# An antibody Fv against a CheW-like domain

The surface covered by this antibody Fv lay mostly on the strands of a bacterial CheW-like domain-containing protein, with one helical residue and a few loop residues. It mixed aliphatic side chains with polar and basic ones.

Target sequence: MVDNKNEVAQDTPQEEKETEEIQQFIGIQLNNEIYGIPVEKIKTIVKPLRITSIPGTSPHIMGLMNLHGEILCVVDVRILLNMGKSVPTDNSRVVVIKTAEGPVGIFCDEVIDIYDIKEKNIEATLLTLSAEISAYIQGQIQVESGLMGILDIEKLLFKQEK

Starting Fv: VH: QVQLVESGPALVKPTQTLTLTCSFSGFSLSDYGMFVSWIRQPPGKALEWLALISYDDGKSYSSSLKTRLTISKDTSKSQVVLTMTNMDPVDTATYYCARVLEDDDTRALYIDLWGRGTLVTVSS VL: QPVLTQPPSASGTPGQRVTISCSGSSSNIGNYYVSWYQQVPGTAPKLLIYGNSNRPSGVPDRFSGSKSATSASLAISGLQSEDEADYYCAARQLSPRPSLVFGGGTKLTVL

The predicted pose of the binder on its target:
Amino acid sequence: MVDNKNEVAQDTPQEEKETEEIQQFIGIQLNNEIYGIPVEKIKTIVKPLRITSIPGTSPHIMGLMNLHGEILCVVDVRILLNMGKSVPTDNSRVVVIKTAEGPVGIFCDEVIDIYDIKEKNIEATLLTLSAEISAYIQGQIQVESGLMGILDIEKLLFKQEK
Amino acid sequence: QVQLVESGPALVKPTQTLTLTCSFSGFSLSDYGMFVSWIRQPPGKALEWLALISYDDGKSYSSSLKTRLTISKDTSKSQVVLTMTNMDPVDTATYYCARVLEDDDTRALYIDLWGRGTLVTVSS
Amino acid sequence: QPVLTQPPSASGTPGQRVTISCSGSSSNIGNYYVSWYQQVPGTAPKLLIYGNSNRPSGVPDRFSGSKSATSASLAISGLQSEDEADYYCAARQLSPRPSLVFGGGTKLTVL
Repeated sequence: MVDNKNEVAQDTPQEEKETEEIQQFIGIQLNNEIYGIPVEKIKTIVKPLRITSIPGTSPHIMGLMNLHGEILCVVDVRILLNMGKSVPTDNSRVVVIKTAEGPVGIFCDEVIDIYDIKEKNIEATLLTLSAEISAYIQGQIQVESGLMGILDIEKLLFKQEK
Repeated sequence: QVQLVESGPALVKPTQTLTLTCSFSGFSLSDYGMFVSWIRQPPGKALEWLALISYDDGKSYSSSLKTRLTISKDTSKSQVVLTMTNMDPVDTATYYCARVLEDDDTRALYIDLWGRGTLVTVSS
Repeated sequence: QPVLTQPPSASGTPGQRVTISCSGSSSNIGNYYVSWYQQVPGTAPKLLIYGNSNRPSGVPDRFSGSKSATSASLAISGLQSEDEADYYCAARQLSPRPSLVFGGGTKLTVL
């Protein structure tokens, strides 16, 4: 008579999980191209607030943004990818990235959608990308809005030198 | 004393536009971290989120219904208005106005107070 | 179809412990705290749990919540007849603009 529903079926896919595993990505637009960021790397997505520039910082550092009491650095990833400076619009968003050193905002032209991707459908990067951009792309996938390059966002944010 | 009250109940004909007003008191929608949301529940069915409007006038809509929904606020009157176009009998439901708060730590959202709900019936 | 998955029903006898699961994804429960709502038939829902495990004033301590990875659980210990209700989980959805997603609800029957 005791109905203990602790027997919740936790039948997780065990042996075949790589071929059937679903990863979620947020698609961002940079200069008319779509890039994916793994959802687990993202803390949140917000509209840009006032960004206060910091004198003497590298060009890709847009400044500091006060996210309702939390101060975070905002980075122009278009500059990091040699795509020219970001131009703010009503569609612009800041994607807040989780990092070991605290959250970092990346300035995006637009956030397109969230995508559920089977891992097996991720292909190696095509040769149409420049060598500079290819260094930060882990793979690519065809989505309904175009070809999406999967960014290695931590490599991009923390590998700047020269 | 914090409360929210939906206008209605309402009877509308198919294709007509529904307008619902949420009148609230005890807080200001200009206060940081305050949101108002509309949620509906068809008879005997689950809750369905419709729209949300924030203290800084940001607006968001259910993706399946966004072409039919408009949310707005009048902070001086402590009101939020939802407009839904092209009503259909399947839109018959109880519509709720709710206050939503944002958690500072994760930016999670949760509803701390619900209105009583208002029945909207779409005739055939 | 609801974005968060709950069992459609659950049951228990008075005094027992019942759990209700809520399954989501990285973009909602994996990223944001979960809240739970109790809806007695014929009434509006009310907040039961927020921040995964916090009870608002007036909610008995026999209600508890937890989260692991992309799943959440509501536990009701010392089950009472007045606990018979519908229970919904909810979370923020990671998206271009703030939005909410709900579970499909669980009807709890006290036998």

Every structure and outcome here reflects a computer model's prediction, and none was measured in a laboratory. Binder residues carry H: or L: for the heavy or light chain, target residues have no prefix, and numbering runs sequentially along each chain.

At the start, light-chain loop CDR-L1 hydrogen-bonded to Gln24, Ile42, Lys43, Thr44 and Lys98. CDR-L3 lay against Ile26, Val39, Ile42, Thr44, Ile45, Arg93 and Val111, and H:Tyr32 rested on His68. Each round modified the current lead, which was superseded only by a predicted improvement.

## The His68 loop and CDR-L3

Round 1 tested H:R107G in CDR-H3, where the arginine grazed Thr44, Leu67 and His68. Computed binding stayed about level. Glycine kept only a faint contact with His68, suggesting that the long side chain had contributed little.

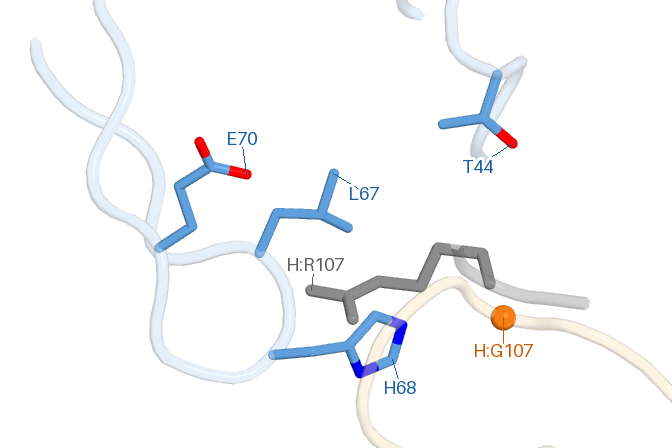
H:R107G near Thr44, Leu67 and His68, with the old side chain gray, the new one orange and target residues blue. In every panel, a dashed line is a polar contact in that particular model; the discussion ignores those that don't recur across predictions.

Round 2 combined H:G33L/H:R107G/L:R97H. H:Gly33 had no stable contact, H:Arg107 had only its glancing ones, and L:Arg97 sat near the like-charged Arg93. The variant was predicted to bind better and became the current lead. L:His97 hydrogen-bonded to Arg93, neither new heavy-chain residue held a contact, and H:Tyr32 stopped packing against His68. A largely neutral histidine plausibly relieved repulsion, though the credit belongs to all three replacements together.

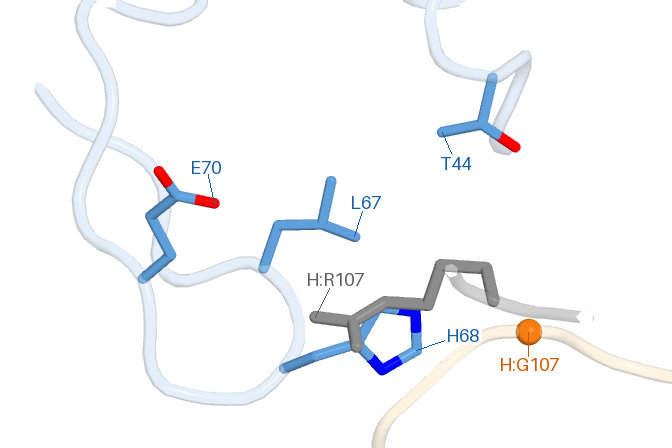
H:R107G with Thr44, Leu67, His68 and Glu70.

In round 3, L:S95G removed a CDR-L3 serine that just reached Ile45. The modelled interface improved, and this replacement was carried forward. Glycine lightly touched both Ile26 and Ile45. Its small size and backbone freedom may have helped the loop settle against them.

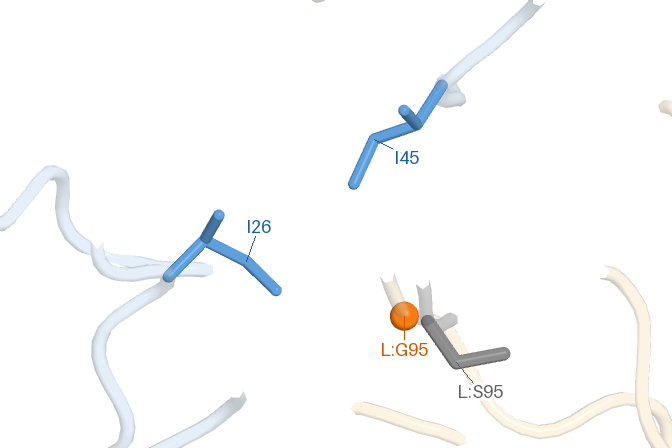
L:S95G beside Ile26 and Ile45.

## CDR-L1 and the surface around Gln24

Round 4 introduced H:D56R/H:E102D/L:N31L. H:Asp56 had brushed Lys47 and H:Glu102 had brushed His68, while L:Asn31 hydrogen-bonded to the backbone of Ile42 and Lys43. Computed binding fell sharply, and no reliable binding arrangement emerged. Leucine's side chain cannot form those bonds, and arginine could repel Lys47, but the causes could not be separated.

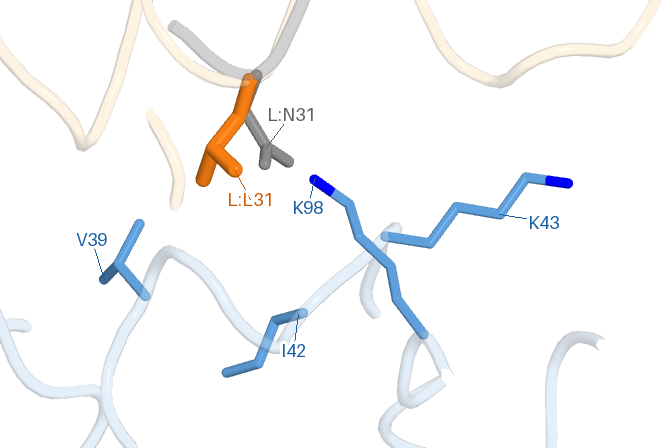
L:N31L laid onto the earlier design's pose, with Val39, Ile42, Lys43 and Lys98.

Round 5 made L:S26K/L:S27I/L:N31S. Both serines had bonded to Gln24 through their backbones, and L:Ser27 also used its hydroxyl there and touched Val39. L:Asn31 held the Ile42 and Lys43 backbone. This set was expected to reduce affinity greatly. L:Lys26 lay against Glu40 but near the positive Lys98, L:Ile27 kept only Val39, and L:Ser31 bonded only to Lys43. The bonds from L:Ser25 to Gln24 and from L:Pro96 to Arg93 also vanished, so the damage probably spread across both loops.

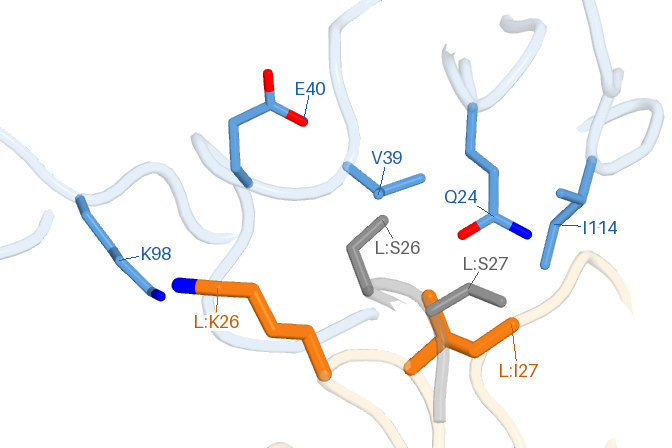
L:S26K/L:S27I with Gln24, Val39, Glu40, Lys98 and Ile114.

Round 6 tried L:S27Q alone, at the serine that bonded twice to Gln24 and touched Val39. The variant was predicted to bind far worse. Glutamine lay against Ile114 instead, and L:Ser25 and L:Pro96 again lost their bonds. Although polar, it was apparently too long to stand in for serine.

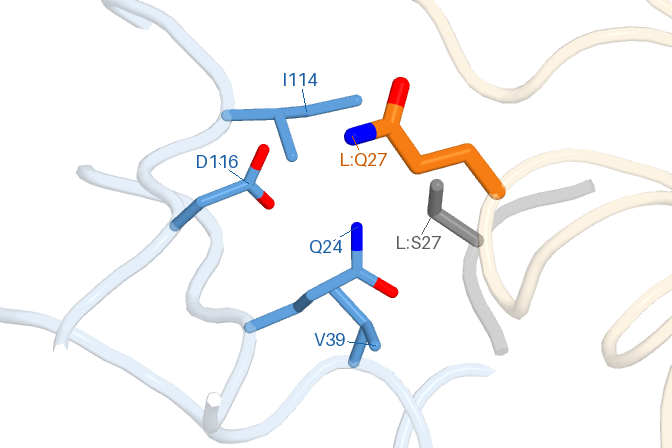
L:S27Q among Gln24, Val39, Ile114 and Asp116.

In round 7, H:Y32M/L:S26I/L:G95D replaced a tyrosine then bonded to His68, a serine whose backbone bonded to Gln24, and the glycine beside Ile26 and Ile45. The modelled interface deteriorated badly. Methionine found no lasting contact, isoleucine shifted onto Val39 and Glu40, and aspartate approached Asp113. Lost hydrogen bonds and repulsion between the acids may each have contributed.

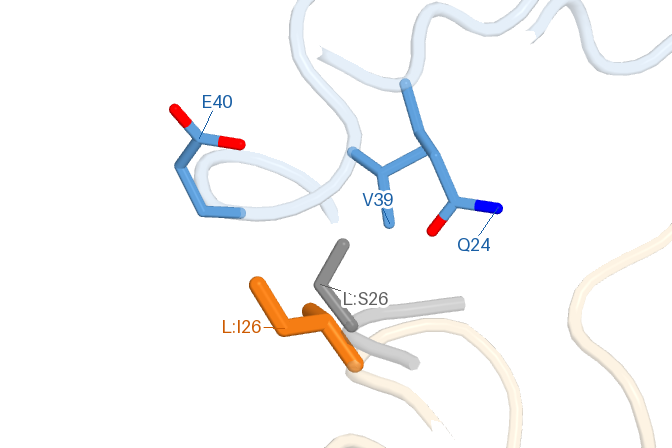
L:S26I with Gln24, Val39 and Glu40.

Round 8 applied H:Y32G/L:S27G/L:P96V. The tyrosine had engaged His68, the serine Gln24 and Val39, and the proline Val111 and, through its backbone, Arg93. The combination was predicted to impair binding severely, and the Fv could not be placed with confidence. Disturbing three contact sites at once may have been too much.

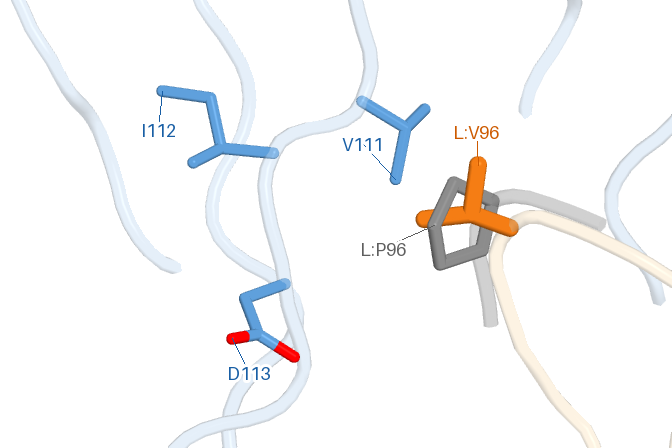
L:P96V next to Val111, Ile112 and Asp113.

## The third loops and the Ile42 region

Round 9 tested H:E102Y, at the CDR-H3 glutamate that skimmed His68. Computed binding went down steeply. Tyrosine made no consistent contact, and the light chain rearranged its bonds: L:Arg92 replaced L:Tyr32 at Thr44, L:Asn31 reached Lys98, and L:His97 regained a bond to Arg93 that had lapsed in the current lead. These contacts do not readily explain so large a drop.

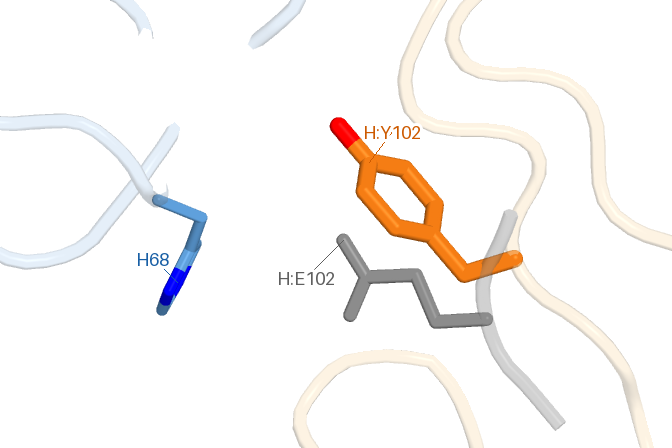
H:E102Y near His68.

In round 10, L:P96I replaced the proline that lay on Val111 and bonded to Arg93. Predicted binding was essentially unchanged, and the current lead stood. Isoleucine packed against Val111 and Asp113, and L:Asn31 against Lys43. The Arg93 bond disappeared, as did the side-chain bonds from L:Ser25 and L:Ser27 to Gln24 and the latter's contact with Val39. New packing may have offset these losses, which were evidently not always costly.

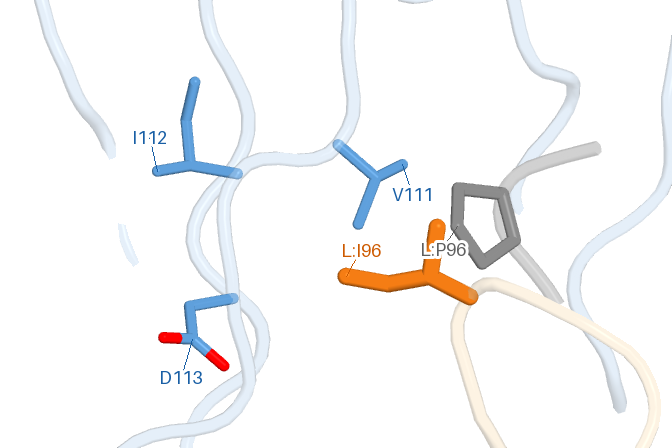
L:P96I with Val111, Ile112 and Asp113.

Round 11 brought together L:S27T/L:Q93I/L:L94V. L:Ser27 had held Gln24 and Val39, L:Gln93 had grazed Ile114, and L:Leu94 had nestled among Ile26, Val39, Ile42, Thr44 and Ile45. A large loss of affinity was expected, with no trustworthy pose. All three new residues branch close to the backbone and may have fitted poorly, but this round could not single one out.

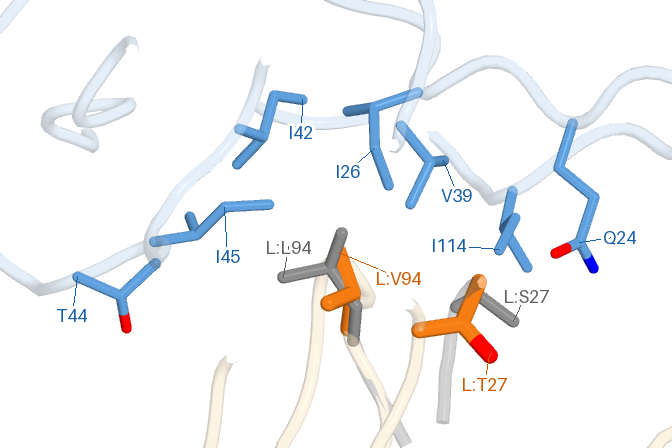
L:L94V/L:S27T with Gln24, Ile26, Val39, Ile42, Thr44, Ile45 and Ile114.

Round 12 returned to the glutamate at the edge of His68 with H:E102T. The design was predicted to bind much worse, and threonine held no contact with the target. Since a small and a large neutral residue fared alike, the glutamate's charge or its effect on loop shape probably mattered more than its faint contact implied.

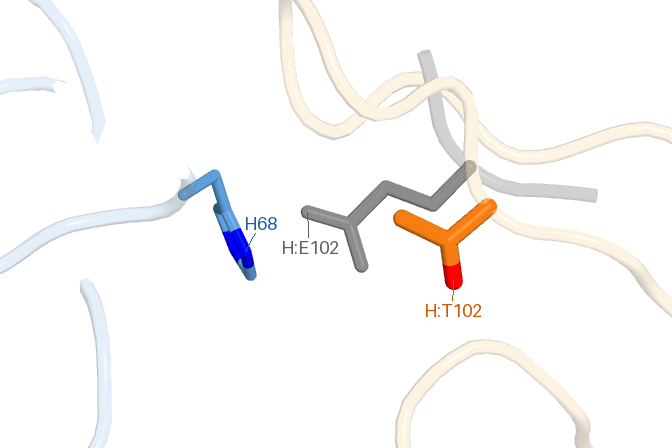
H:E102T near His68.

Round 13 made L:N31I alone, replacing the amide bonded to the Ile42 and Lys43 backbone. The modelled interface deteriorated greatly. Isoleucine only brushed Val39, Ile42 and Lys43. L:Leu94 gained Ile114, but L:Ser25 lost its Gln24 bond and L:Ser27 left Val39. Exposed backbone needs polar partners, which suggests why asparagine suited this site, consistent with the leucine and serine variants.

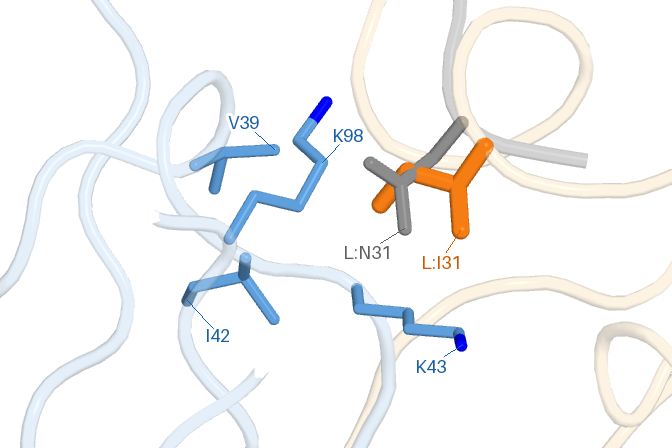
L:N31I with Val39, Ile42, Lys43 and Lys98.

Round 14 isolated L:L94V, at the leucine seated among Ile26, Val39, Ile42, Thr44 and Ile45. It was predicted to impair binding drastically, leaving no dependable pose. Valine is hydrophobic too, but one carbon shorter, and probably could not fill the patch. This replacement alone could account for round 11.

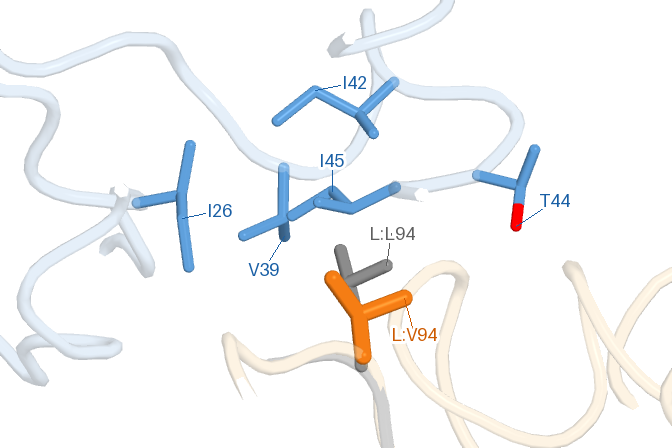
L:L94V amid Ile26, Val39, Ile42, Thr44 and Ile45.

## The heavy chain near Lys47 and His68

Round 15 combined H:Y55F/H:E102Y/L:L100W. Neither H:Tyr55 nor L:Leu100 had a persistent target contact, and H:Glu102 skimmed His68. Computed binding dropped far below that of the current lead, and the complex had no well-defined arrangement. H:E102Y had been damaging on its own, so the effects of the other two remained unknown.

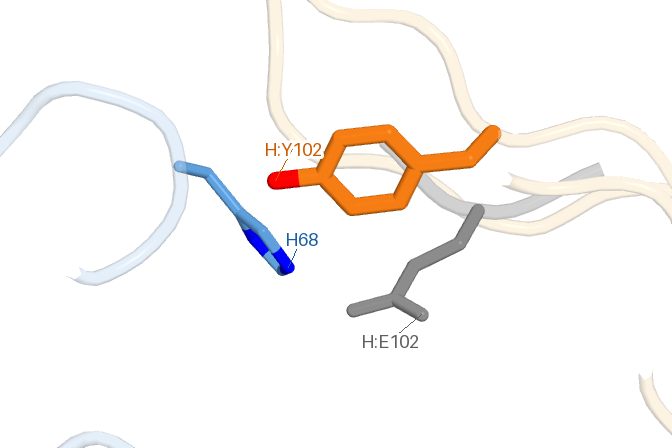
H:E102Y laid onto the earlier design's pose, near His68.

Round 16 tested H:G58D in CDR-H2, where the glycine just reached Lys47. The replacement was expected to enhance affinity and was kept. Aspartate packed against Lys47. Its negative charge plausibly complemented the lysine, although no salt bridge was evident.

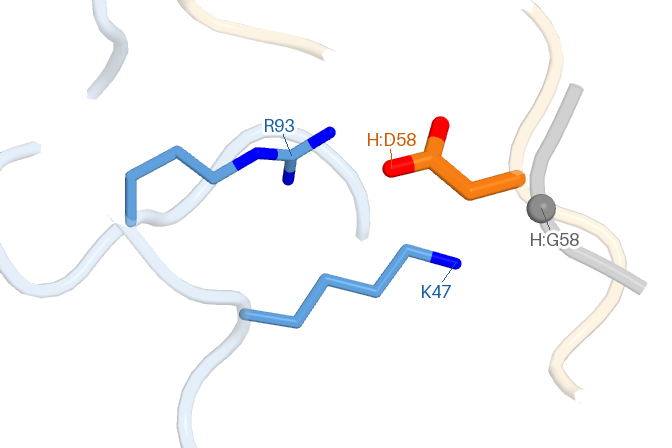
H:G58D with Lys47 and Arg93.

## The interface as a whole

The best design came from round 16 and carried H:G33L/H:G58D/H:R107G/L:S95G/L:R97H. It was predicted to bind far better than the start, with a confidently modelled interface. H:Tyr32 and H:Glu102 hydrogen-bonded to His68, H:Asp104 packed against it, and the H:Asp56 backbone bonded to Lys47. The bond from L:His97 to Arg93 was absent.

Final Fv: VH: QVQLVESGPALVKPTQTLTLTCSFSGFSLSDYLMFVSWIRQPPGKALEWLALISYDDDKSYSSSLKTRLTISKDTSKSQVVLTMTNMDPVDTATYYCARVLEDDDTGALYIDLWGRGTLVTVSS VL: QPVLTQPPSASGTPGQRVTISCSGSSSNIGNYYVSWYQQVPGTAPKLLIYGNSNRPSGVPDRFSGSKSATSASLAISGLQSEDEADYYCAARQLGPHPSLVFGGGTKLTVL

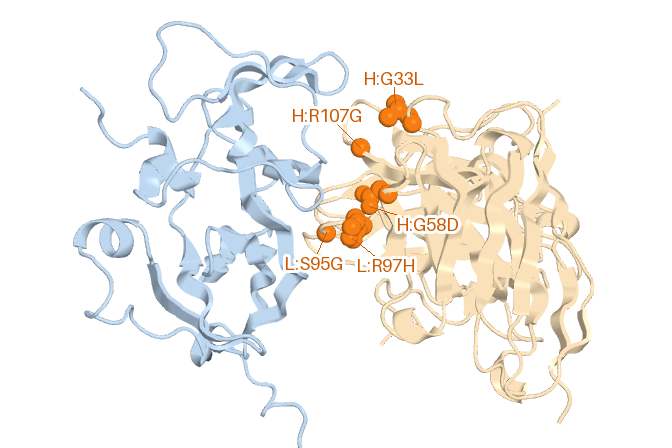
The final complex, with the target pale blue, the binder pale orange and side chains that differ from the start as orange spheres.

The predictions favored leucine at L:94 to fill the patch around Ile26, Val39 and Ile45, with glycine beside it at L:95. They favored a small serine at L:27 facing Gln24 and asparagine at L:31 for the Ile42 and Lys43 backbone. At L:96, either proline or isoleucine served against Val111. On the heavy chain, they favored glutamate at H:102 near His68 and aspartate at H:58 beside Lys47. H:Tyr32 and L:Tyr32 supplied hydrogen bonds to His68 and Thr44, though neither was tested alone.

The predictions argued against shortening L:Leu94, lengthening L:Ser27, making L:31 hydrophobic or neutralizing H:102. Less certainly, since the evidence came from combined replacements, they disfavored positive charges near Arg93, Lys47 or Lys98 and a negative charge near Asp113.